Substitutions in a nanobody designed against LolA

The target is the outer membrane lipoprotein carrier protein LolA from Synechococcales.

Target sequence: MSRALRASLVSLLLGSALALPLSGRAVTQAPFDLSERLETALNQSEGNVAALKSLFTPEQFAGLEERYRLFSSRFPQLNWSVRPGTATSDGRSTMQISVSGRRQQDGLSYSFYANQRLAVTTDSGLITNQEILSDQSVMTTAKESLPISLLIPDSVLTGSRYDVDVVVDKPLGDALLAGGLIALTPEQVLGQESPDIQLQPLGGGGLFKSVQAPFQPGIQTWAALLVHPEGVVSVSKQVRVVDDKRQLQP

Starting nanobody sequence: QVQLQESGGGLVQAGGSLRLSCAASGRTDSLAIVGWFRQAPGKEREFVATIVKIGSITYYTDSVKGRFTISRDNAKNTVYLQMNSLKPDDTAVYYCAADEKVSIFSFSREAYDYWGQGTQVTVSS

Structure prediction before any mutation:
């Protein structure tokens, strides 16, 4: 019963989380109004996804409806913003997608903010391929923002070491801070499930971890939970693991 | 595998105090968080206070801050809610709840797997 309502750590998966960079050269420019059309479609209420579906081929839309409906049901007051971004080095058009929202439950207010850089390829005005180049989210119960810096790279090479740092930017003194950090499985990301994160006291003002990237290309998603007397903060961040240095700065 | 038993409810005049107790039994070592919720007649069950085991970090809903104090006695596996300066609006059935996980939703009743049966608190004017 209550487990379905516990799912809340959400990566914004407008594209397929399983998508890898395109093979070959996708140099087709997106229609100039694609960002405006996507923003309008995302801001439609009540789970009516017809406008959203109309922007994608069926293959690229697969699974997106379920994720969008689930996310929208959890945050009835969402505000999406979509702006054109700088093209990738291989010529793909990009969009910067952000969303903010509020949820009232059991007398408490939750605030959510997420942003994503999405690369797309279009044909005849439809998105025929998509890749999430960066993705991060923050959810909090704090009335005043606990300032957090996510010092986690968007992309790393296979087999390399990289840092996963979640830094509280406010001095805490003899802080009552606890937290934990975990890598999510692809299933946890797609299912929008809150992971079981083991907590520890945090004396150094954050979470600091050095990790080795997998030896195969793919996606790592990190989730952190910070527990502080002023509120709880949940964050997520995607890391692309790539085997070609040209993909580090798409 | 965890049982929670509340005690300490009753009738009290406005301005008075009560202390609620929540005794946990069973596999209590796995509990990460314990909280109090309340339900007034005709209203939905709402969050009151919670205490996270790691660091004994506490949270309160705004309407009880400064008046209520949640605390934990590890030796007795018991969590207390000290309620001072009680108001008629505090009249409700108070429920103890516990869970093995802490999440962003730990202020929502849906985040808790274990519940007590509730204890009535009545504050007369």

All structures here are computed, and every effect on binding is a prediction rather than a measurement.

Round 1 changes A to T at position 111 of the binder (numbered sequentially along the chain), where the CDR3 alanine's backbone hydrogen bonds to target R6. By the model, the variant is about as likely to bind as the start. T111 rests against target L5 and lacks that hydrogen bond, perhaps an even trade. The starting design remains the running best.

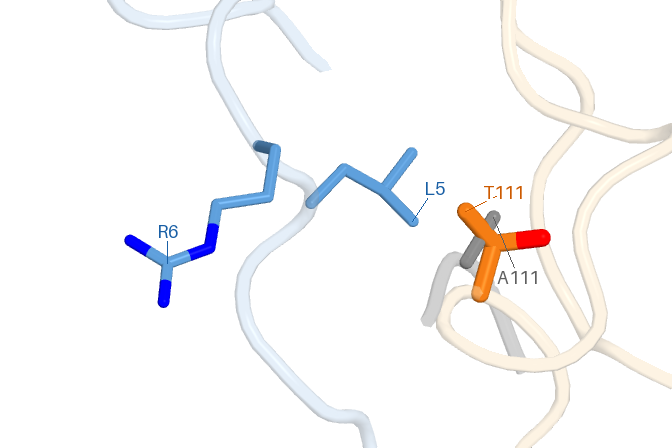
A to T at binder position 111, with the old side chain in gray, the new one in orange, and target L5 and R6 in blue. Each close-up shows one of several predicted models, with close polar atoms joined by dashes; some don't hold up in repeat predictions, and the text doesn't count them.

Round 2 makes two CDR3 substitutions, D to Y at position 99 and S to H at position 108. Binder D99 forms a salt bridge with target R6, and binder S108 hydrogen bonds to target Q105 and D106. The model finds the pair far less likely to bind, and it is dropped. No reliable pose emerges. Losing the charge pair or crowding a small polar site could each be responsible.

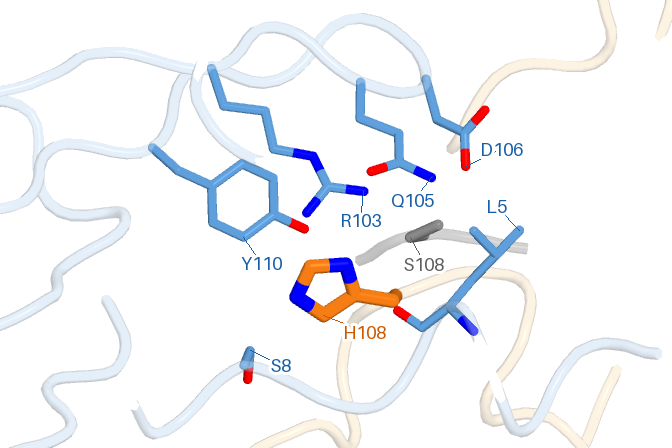
S to H at binder position 108, overlaid on the earlier design's pose near target R103, Q105, D106 and Y110.

Round 3 changes V to M at position 52 in CDR2 and F to Q at position 105 in CDR3. The valine touches target V227, while the phenylalanine lies among target A7, S8, Y110 and M139. Binding is predicted to be less likely, so neither is kept. M52 still reaches target V227, but binder Q105 leaves target Y110 and M139 for R6, A7 and a hydrogen bond to the L5 backbone. Binder Y59 also loses target V227 and H228. The missing aromatic ring is a plausible cause, though the longer methionine may contribute.

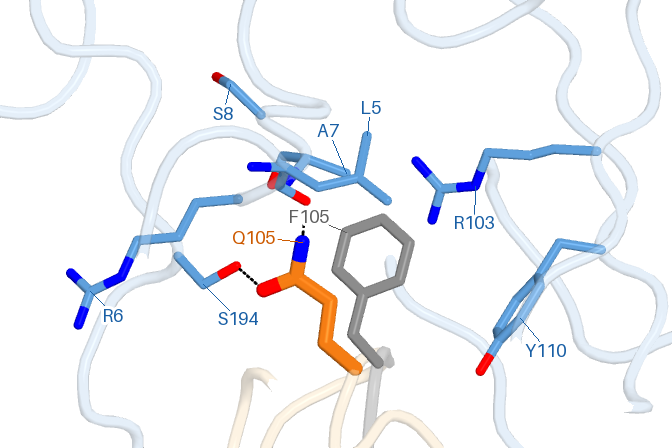
F to Q at binder position 105, with target L5, R6, A7, S8 and Y110.

Round 4 combines Y to D at position 59 in CDR2 with E to N at position 110 in CDR3. The tyrosine covers target V227, H228, P229, G231 and V232 and hydrogen bonds to the H228 backbone. The glutamate touches target S2 and L5, hydrogen bonds to target Q105 and sits near the like-charged D106. This variant is far less likely to bind, by the model, and is discarded. Its placement is uncertain, but a short acid probably suits the tyrosine's largely nonpolar patch poorly.

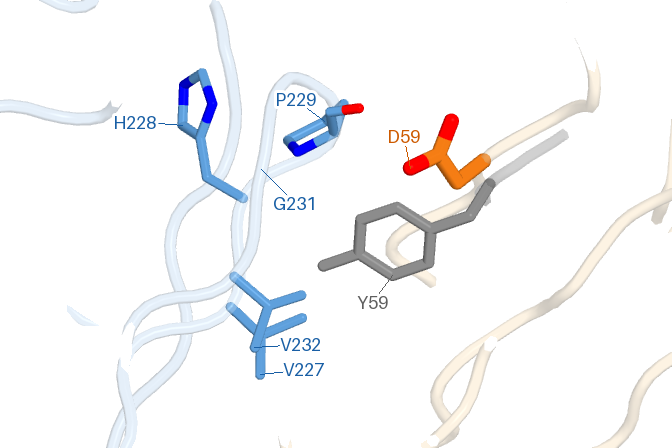
Y to D at binder position 59, with target V227, H228, P229, G231 and V232.

Round 5 changes V to I at position 102, which contacts target L199 and L225 from CDR3, and F to S at position 105, whose ring meets target A7, S8, Y110 and M139. The model rates binding as less likely, and the running best stands. The variant has no dependable pose. Serine presumably cannot fill the ring's space, although the isoleucine's effect is not separated.

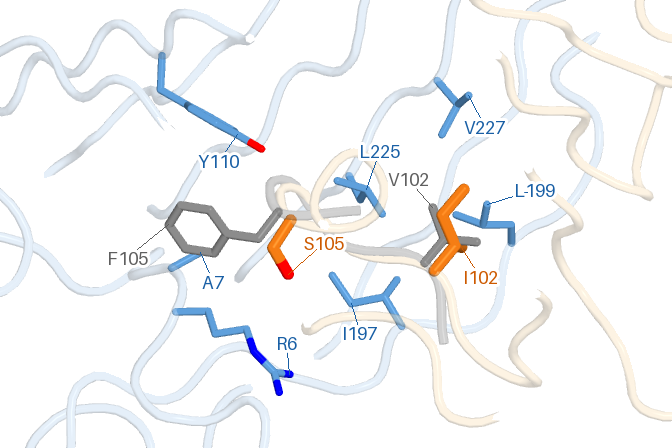
F to S at binder position 105 and V to I at position 102, with target A7, Y110, L199 and L225.

Round 6 changes only E to D at position 110, shortening the acid that reaches target S2, L5 and Q105. The predicted likelihood of binding is essentially unchanged, and the substitution is not adopted. D110 only grazes target L5, R6 and Q105, which suggests that the glutamate's contacts add little on balance.

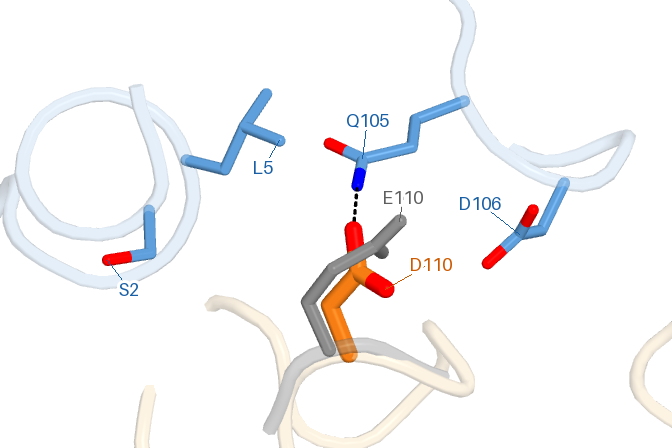
E to D at binder position 110, with target S2, L5, Q105 and D106.

Round 7 alters CDR2 with I to L at position 54 and Y to R at position 59. The isoleucine sits against target A178, Q200 and P201, and the tyrosine against the target's turn from V227 to V232. By the model, the result is far less likely to bind, and it is set aside. It cannot be placed with confidence. Together with round 4, this hints that position 59 tolerates charge poorly, though both rounds carry a second substitution.

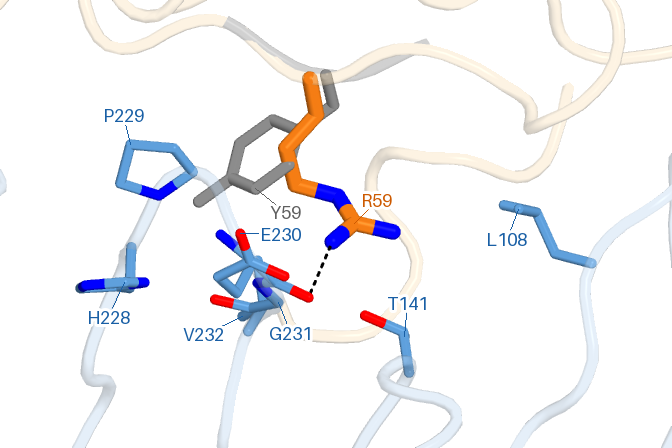
Y to R at binder position 59, with target H228, P229, E230, G231 and V232.

Round 8 changes S to F at position 106, a CDR3 residue with no consistent target contact. The model finds this design more likely to bind, and it becomes the running best. F106 lies against target T141 and V232, while binder I104 loses target Y110 and binder F107 loses target V232. The ring probably covers strand surface that serine leaves open, outweighing those losses.

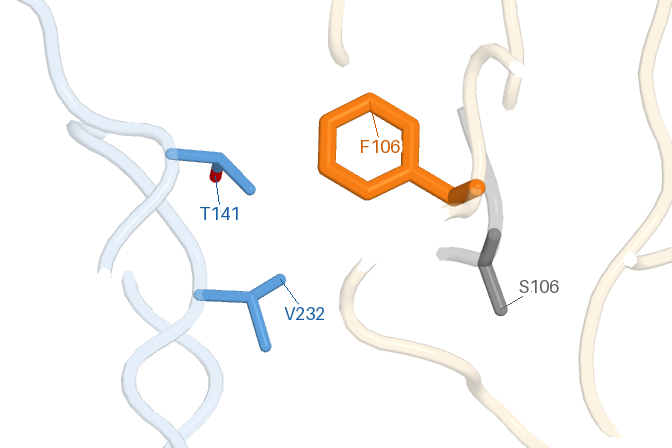
S to F at binder position 106, with target T141 and V232.

Round 9 changes F to V at position 105, where the ring now touches target R6, A7, Y110 and M139. Binding becomes less likely in the model, so phenylalanine stays. V105 retains only target Y110, and a new salt bridge from binder D99 to target R3 does not compensate. This lone substitution suggests that the site needs a large side chain as well as a hydrophobic one.

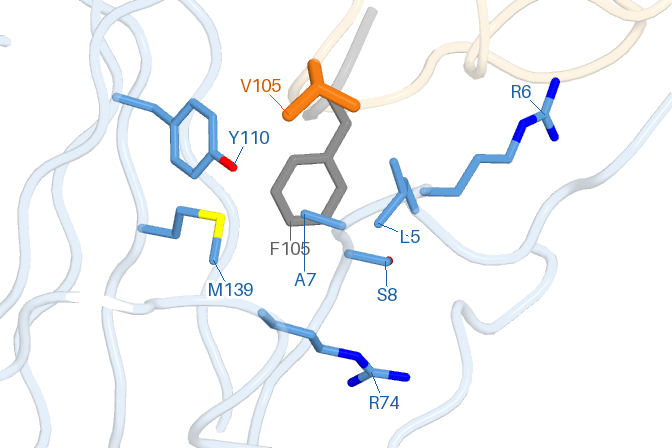
F to V at binder position 105, with target R6, A7, Y110 and M139.

Round 10 pairs I to P at position 104 with F to Y at position 105. The isoleucine spans target S8, M139 to T141 and V232 to S234, and the phenylalanine contacts target R6, A7, Y110 and M139. The pair is more likely to bind, by the model, and both are carried forward. P104 keeps target M139, V232 and S234, and its backbone hydrogen bonds to T141. Y105 meets target F75, Y110 and M139. Binder V102 gains target V232, while binder D62 loses its salt bridge to target K143. Proline may stiffen the loop while tyrosine preserves aromatic packing, but neither can be credited alone.

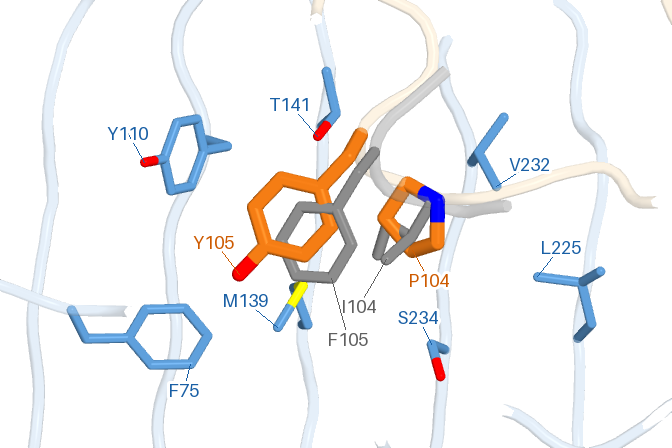
I to P at binder position 104 and F to Y at position 105, with target F75, Y110, M139, T141, V232 and S234.

Round 11 changes D to K at position 99, reversing the charge paired with target R6, and S to G at position 108, which now only brushes target Q105. The variant is predicted to be less likely to bind and is not retained. The pose shifts, K99 forms a salt bridge with target D196, and G108 lightly touches target D106, L108 and Y110. The new charge pair may not replace the old one, and glycine may also loosen the loop.

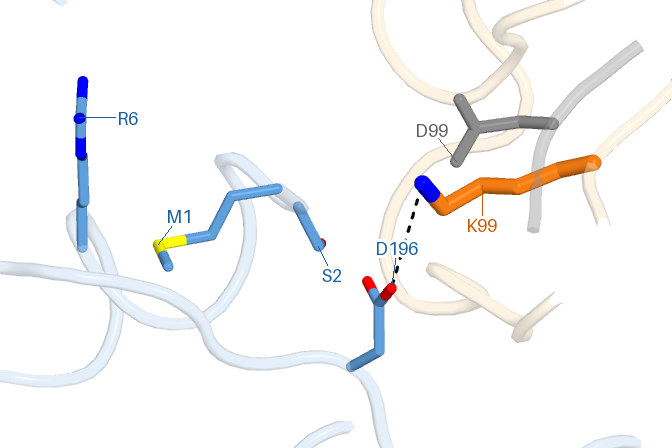
D to K at binder position 99, with target R6 and D196.

Round 12 changes Y to F at position 59 and E to V at position 100. The tyrosine here hydrogen bonds to the backbones of target H228 and G231 and lies against G231 and V232, whereas the CDR3 glutamate has no stable partner on the target. By the model, binding is more likely, making this the running best. F59 gives up the hydrogen bonds and contacts target K143, G231 and V232, while V100 just reaches target D196. Binder I57 gains target H228 and P229, and binder K101 gains target P195, although binder F47 and F107 lose target L108. Removing the hydroxyl may let CDR2 settle closer, and removing an acid near target D196 may also help.

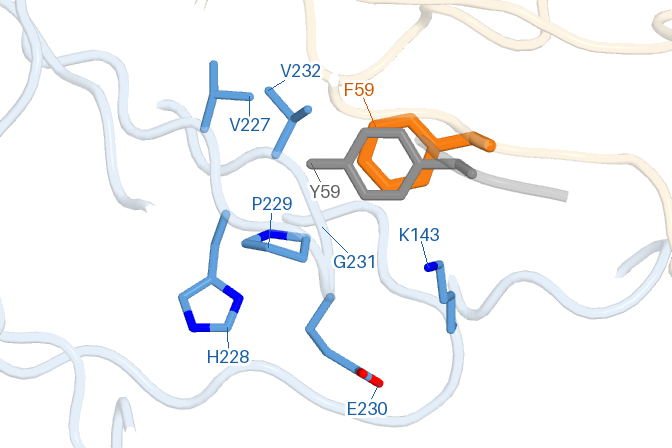
Y to F at binder position 59, with target K143, H228, P229, G231 and V232.

Round 13 changes R to P at position 109 and E to D at position 110. In the running best, the arginine makes no lasting target contact, and the glutamate's backbone hydrogen bonds to target R6. The model sees binding as about equally likely, and neither is adopted. P109 also stays clear of the target, and D110 only skims target R6, so this part of CDR3 appears tolerant.

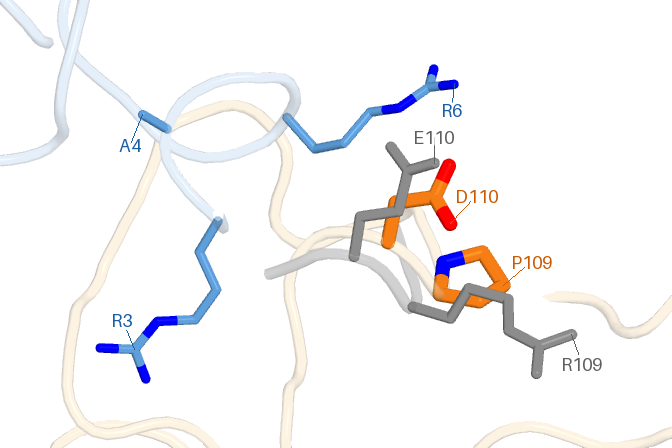
E to D at binder position 110 and R to P at position 109, with target R3, A4 and R6.

Round 14 applies E to D at position 110 alone, at the residue whose backbone bonds to target R6. The variant is neither clearly more nor less likely to bind in the model, leaving the running best in place. D110 makes marginal contact with target L5 and R6, and binder K101 loses target D196. As in round 6, the acid's length seems to matter little.

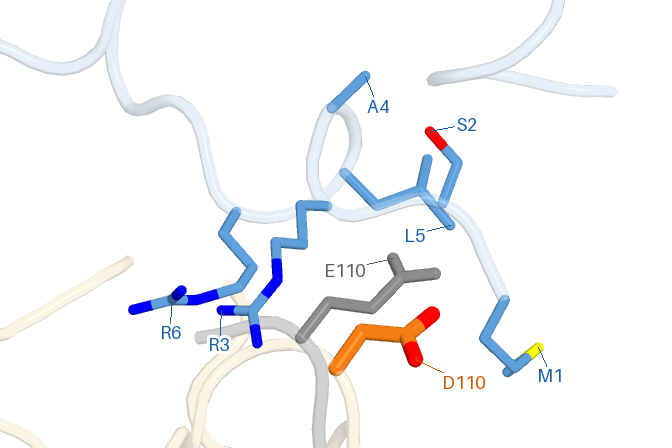
E to D at binder position 110, with target residues M1 through R6.

Round 15 changes K to R at position 53, a CDR2 residue without persistent target contact, and F to Y at position 59, whose ring touches target K143, G231 and V232. The model judges this design less likely to bind, and it is dropped. R53 remains unengaged. Y59 regains its hydrogen bonds to the target backbone and binder F107 recovers target L108, but binder I57 and K101 lose their gains from round 12. This reversal points to the hydroxyl as the likely cost, although an effect of the arginine cannot be excluded.

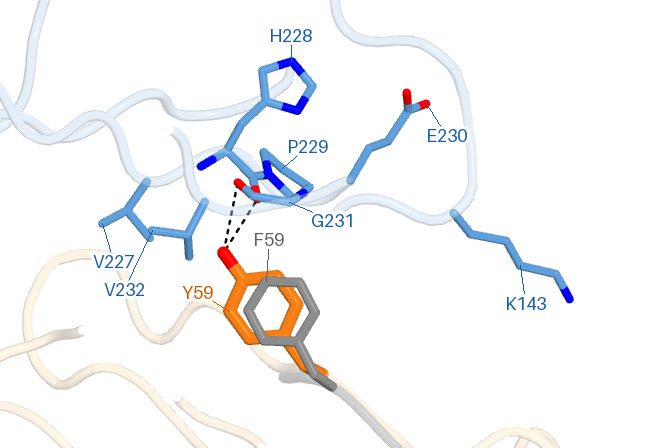
F to Y at binder position 59, with target K143, H228, P229, G231 and V232.

Round 16 changes T to F at position 58 in CDR2 and F to L at position 107 in CDR3. The threonine scarcely reaches target K143, and the phenylalanine rests on target Y110 and T141. Binding is less likely, by the model, and neither is kept. F58 still only grazes target K143, while L107 contacts target Q105, L108 and T141. Binder Y105 gains target L5, and binder framework E46 approaches the like-charged target D106. Lost ring contact with target Y110, charge repulsion or unused bulk at position 58 could explain the result.

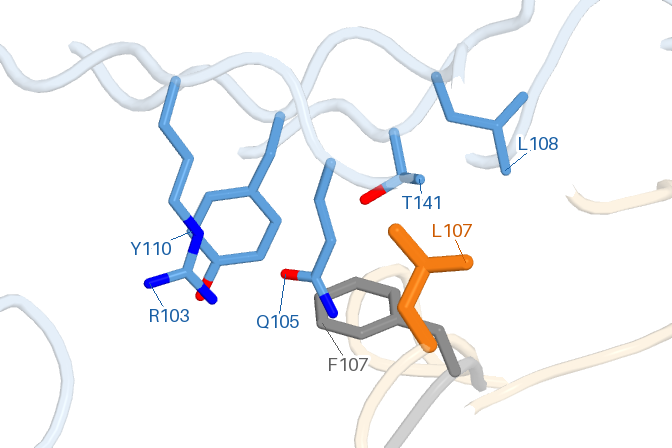
F to L at binder position 107, with target Q105, L108, Y110 and T141.

The best design overall comes from round 12 and carries F59, V100, P104, Y105 and F106. By the model, it is far more likely to bind than the start, and its interface is predicted with confidence.

Final nanobody sequence: QVQLQESGGGLVQAGGSLRLSCAASGRTDSLAIVGWFRQAPGKEREFVATIVKIGSITFYTDSVKGRFTISRDNAKNTVYLQMNSLKPDDTAVYYCAADVKVSPYFFSREAYDYWGQGTQVTVSS

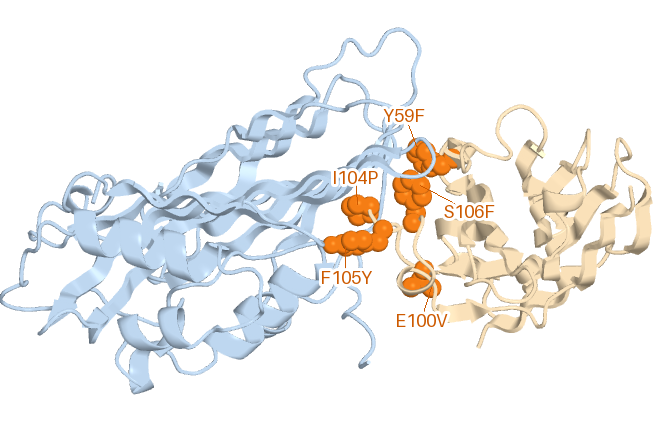
The whole final complex, with the target in pale blue, the binder in pale orange and side chains that differ from the start as orange spheres.

The predictions favor a binder that lays a largely hydrophobic CDR3 across the target's strands around L108, Y110, M139, T141 and V232. In the binder, this means V102, P104 together with a large aromatic residue at 105, and phenylalanines at 106 and 107. Single substitutions support the rings at 105 and 106, whereas the other preferences rest on paired changes or modeled contacts. In CDR2, the predictions favor aliphatic V52, I54 and I57 against target V227, P201 and their neighbors, with an uncharged ring, preferably phenylalanine, at 59. Binder acids D99 and D113 pair with target R6, while binder positions 109 to 111 tolerate the changes tried in rounds 1, 6, 13 and 14 without gain. The predictions argue against small or nonaromatic residues at binder position 105 and, more tentatively, against charge at 59, loss of the acid at 99 and loss of the ring at 107.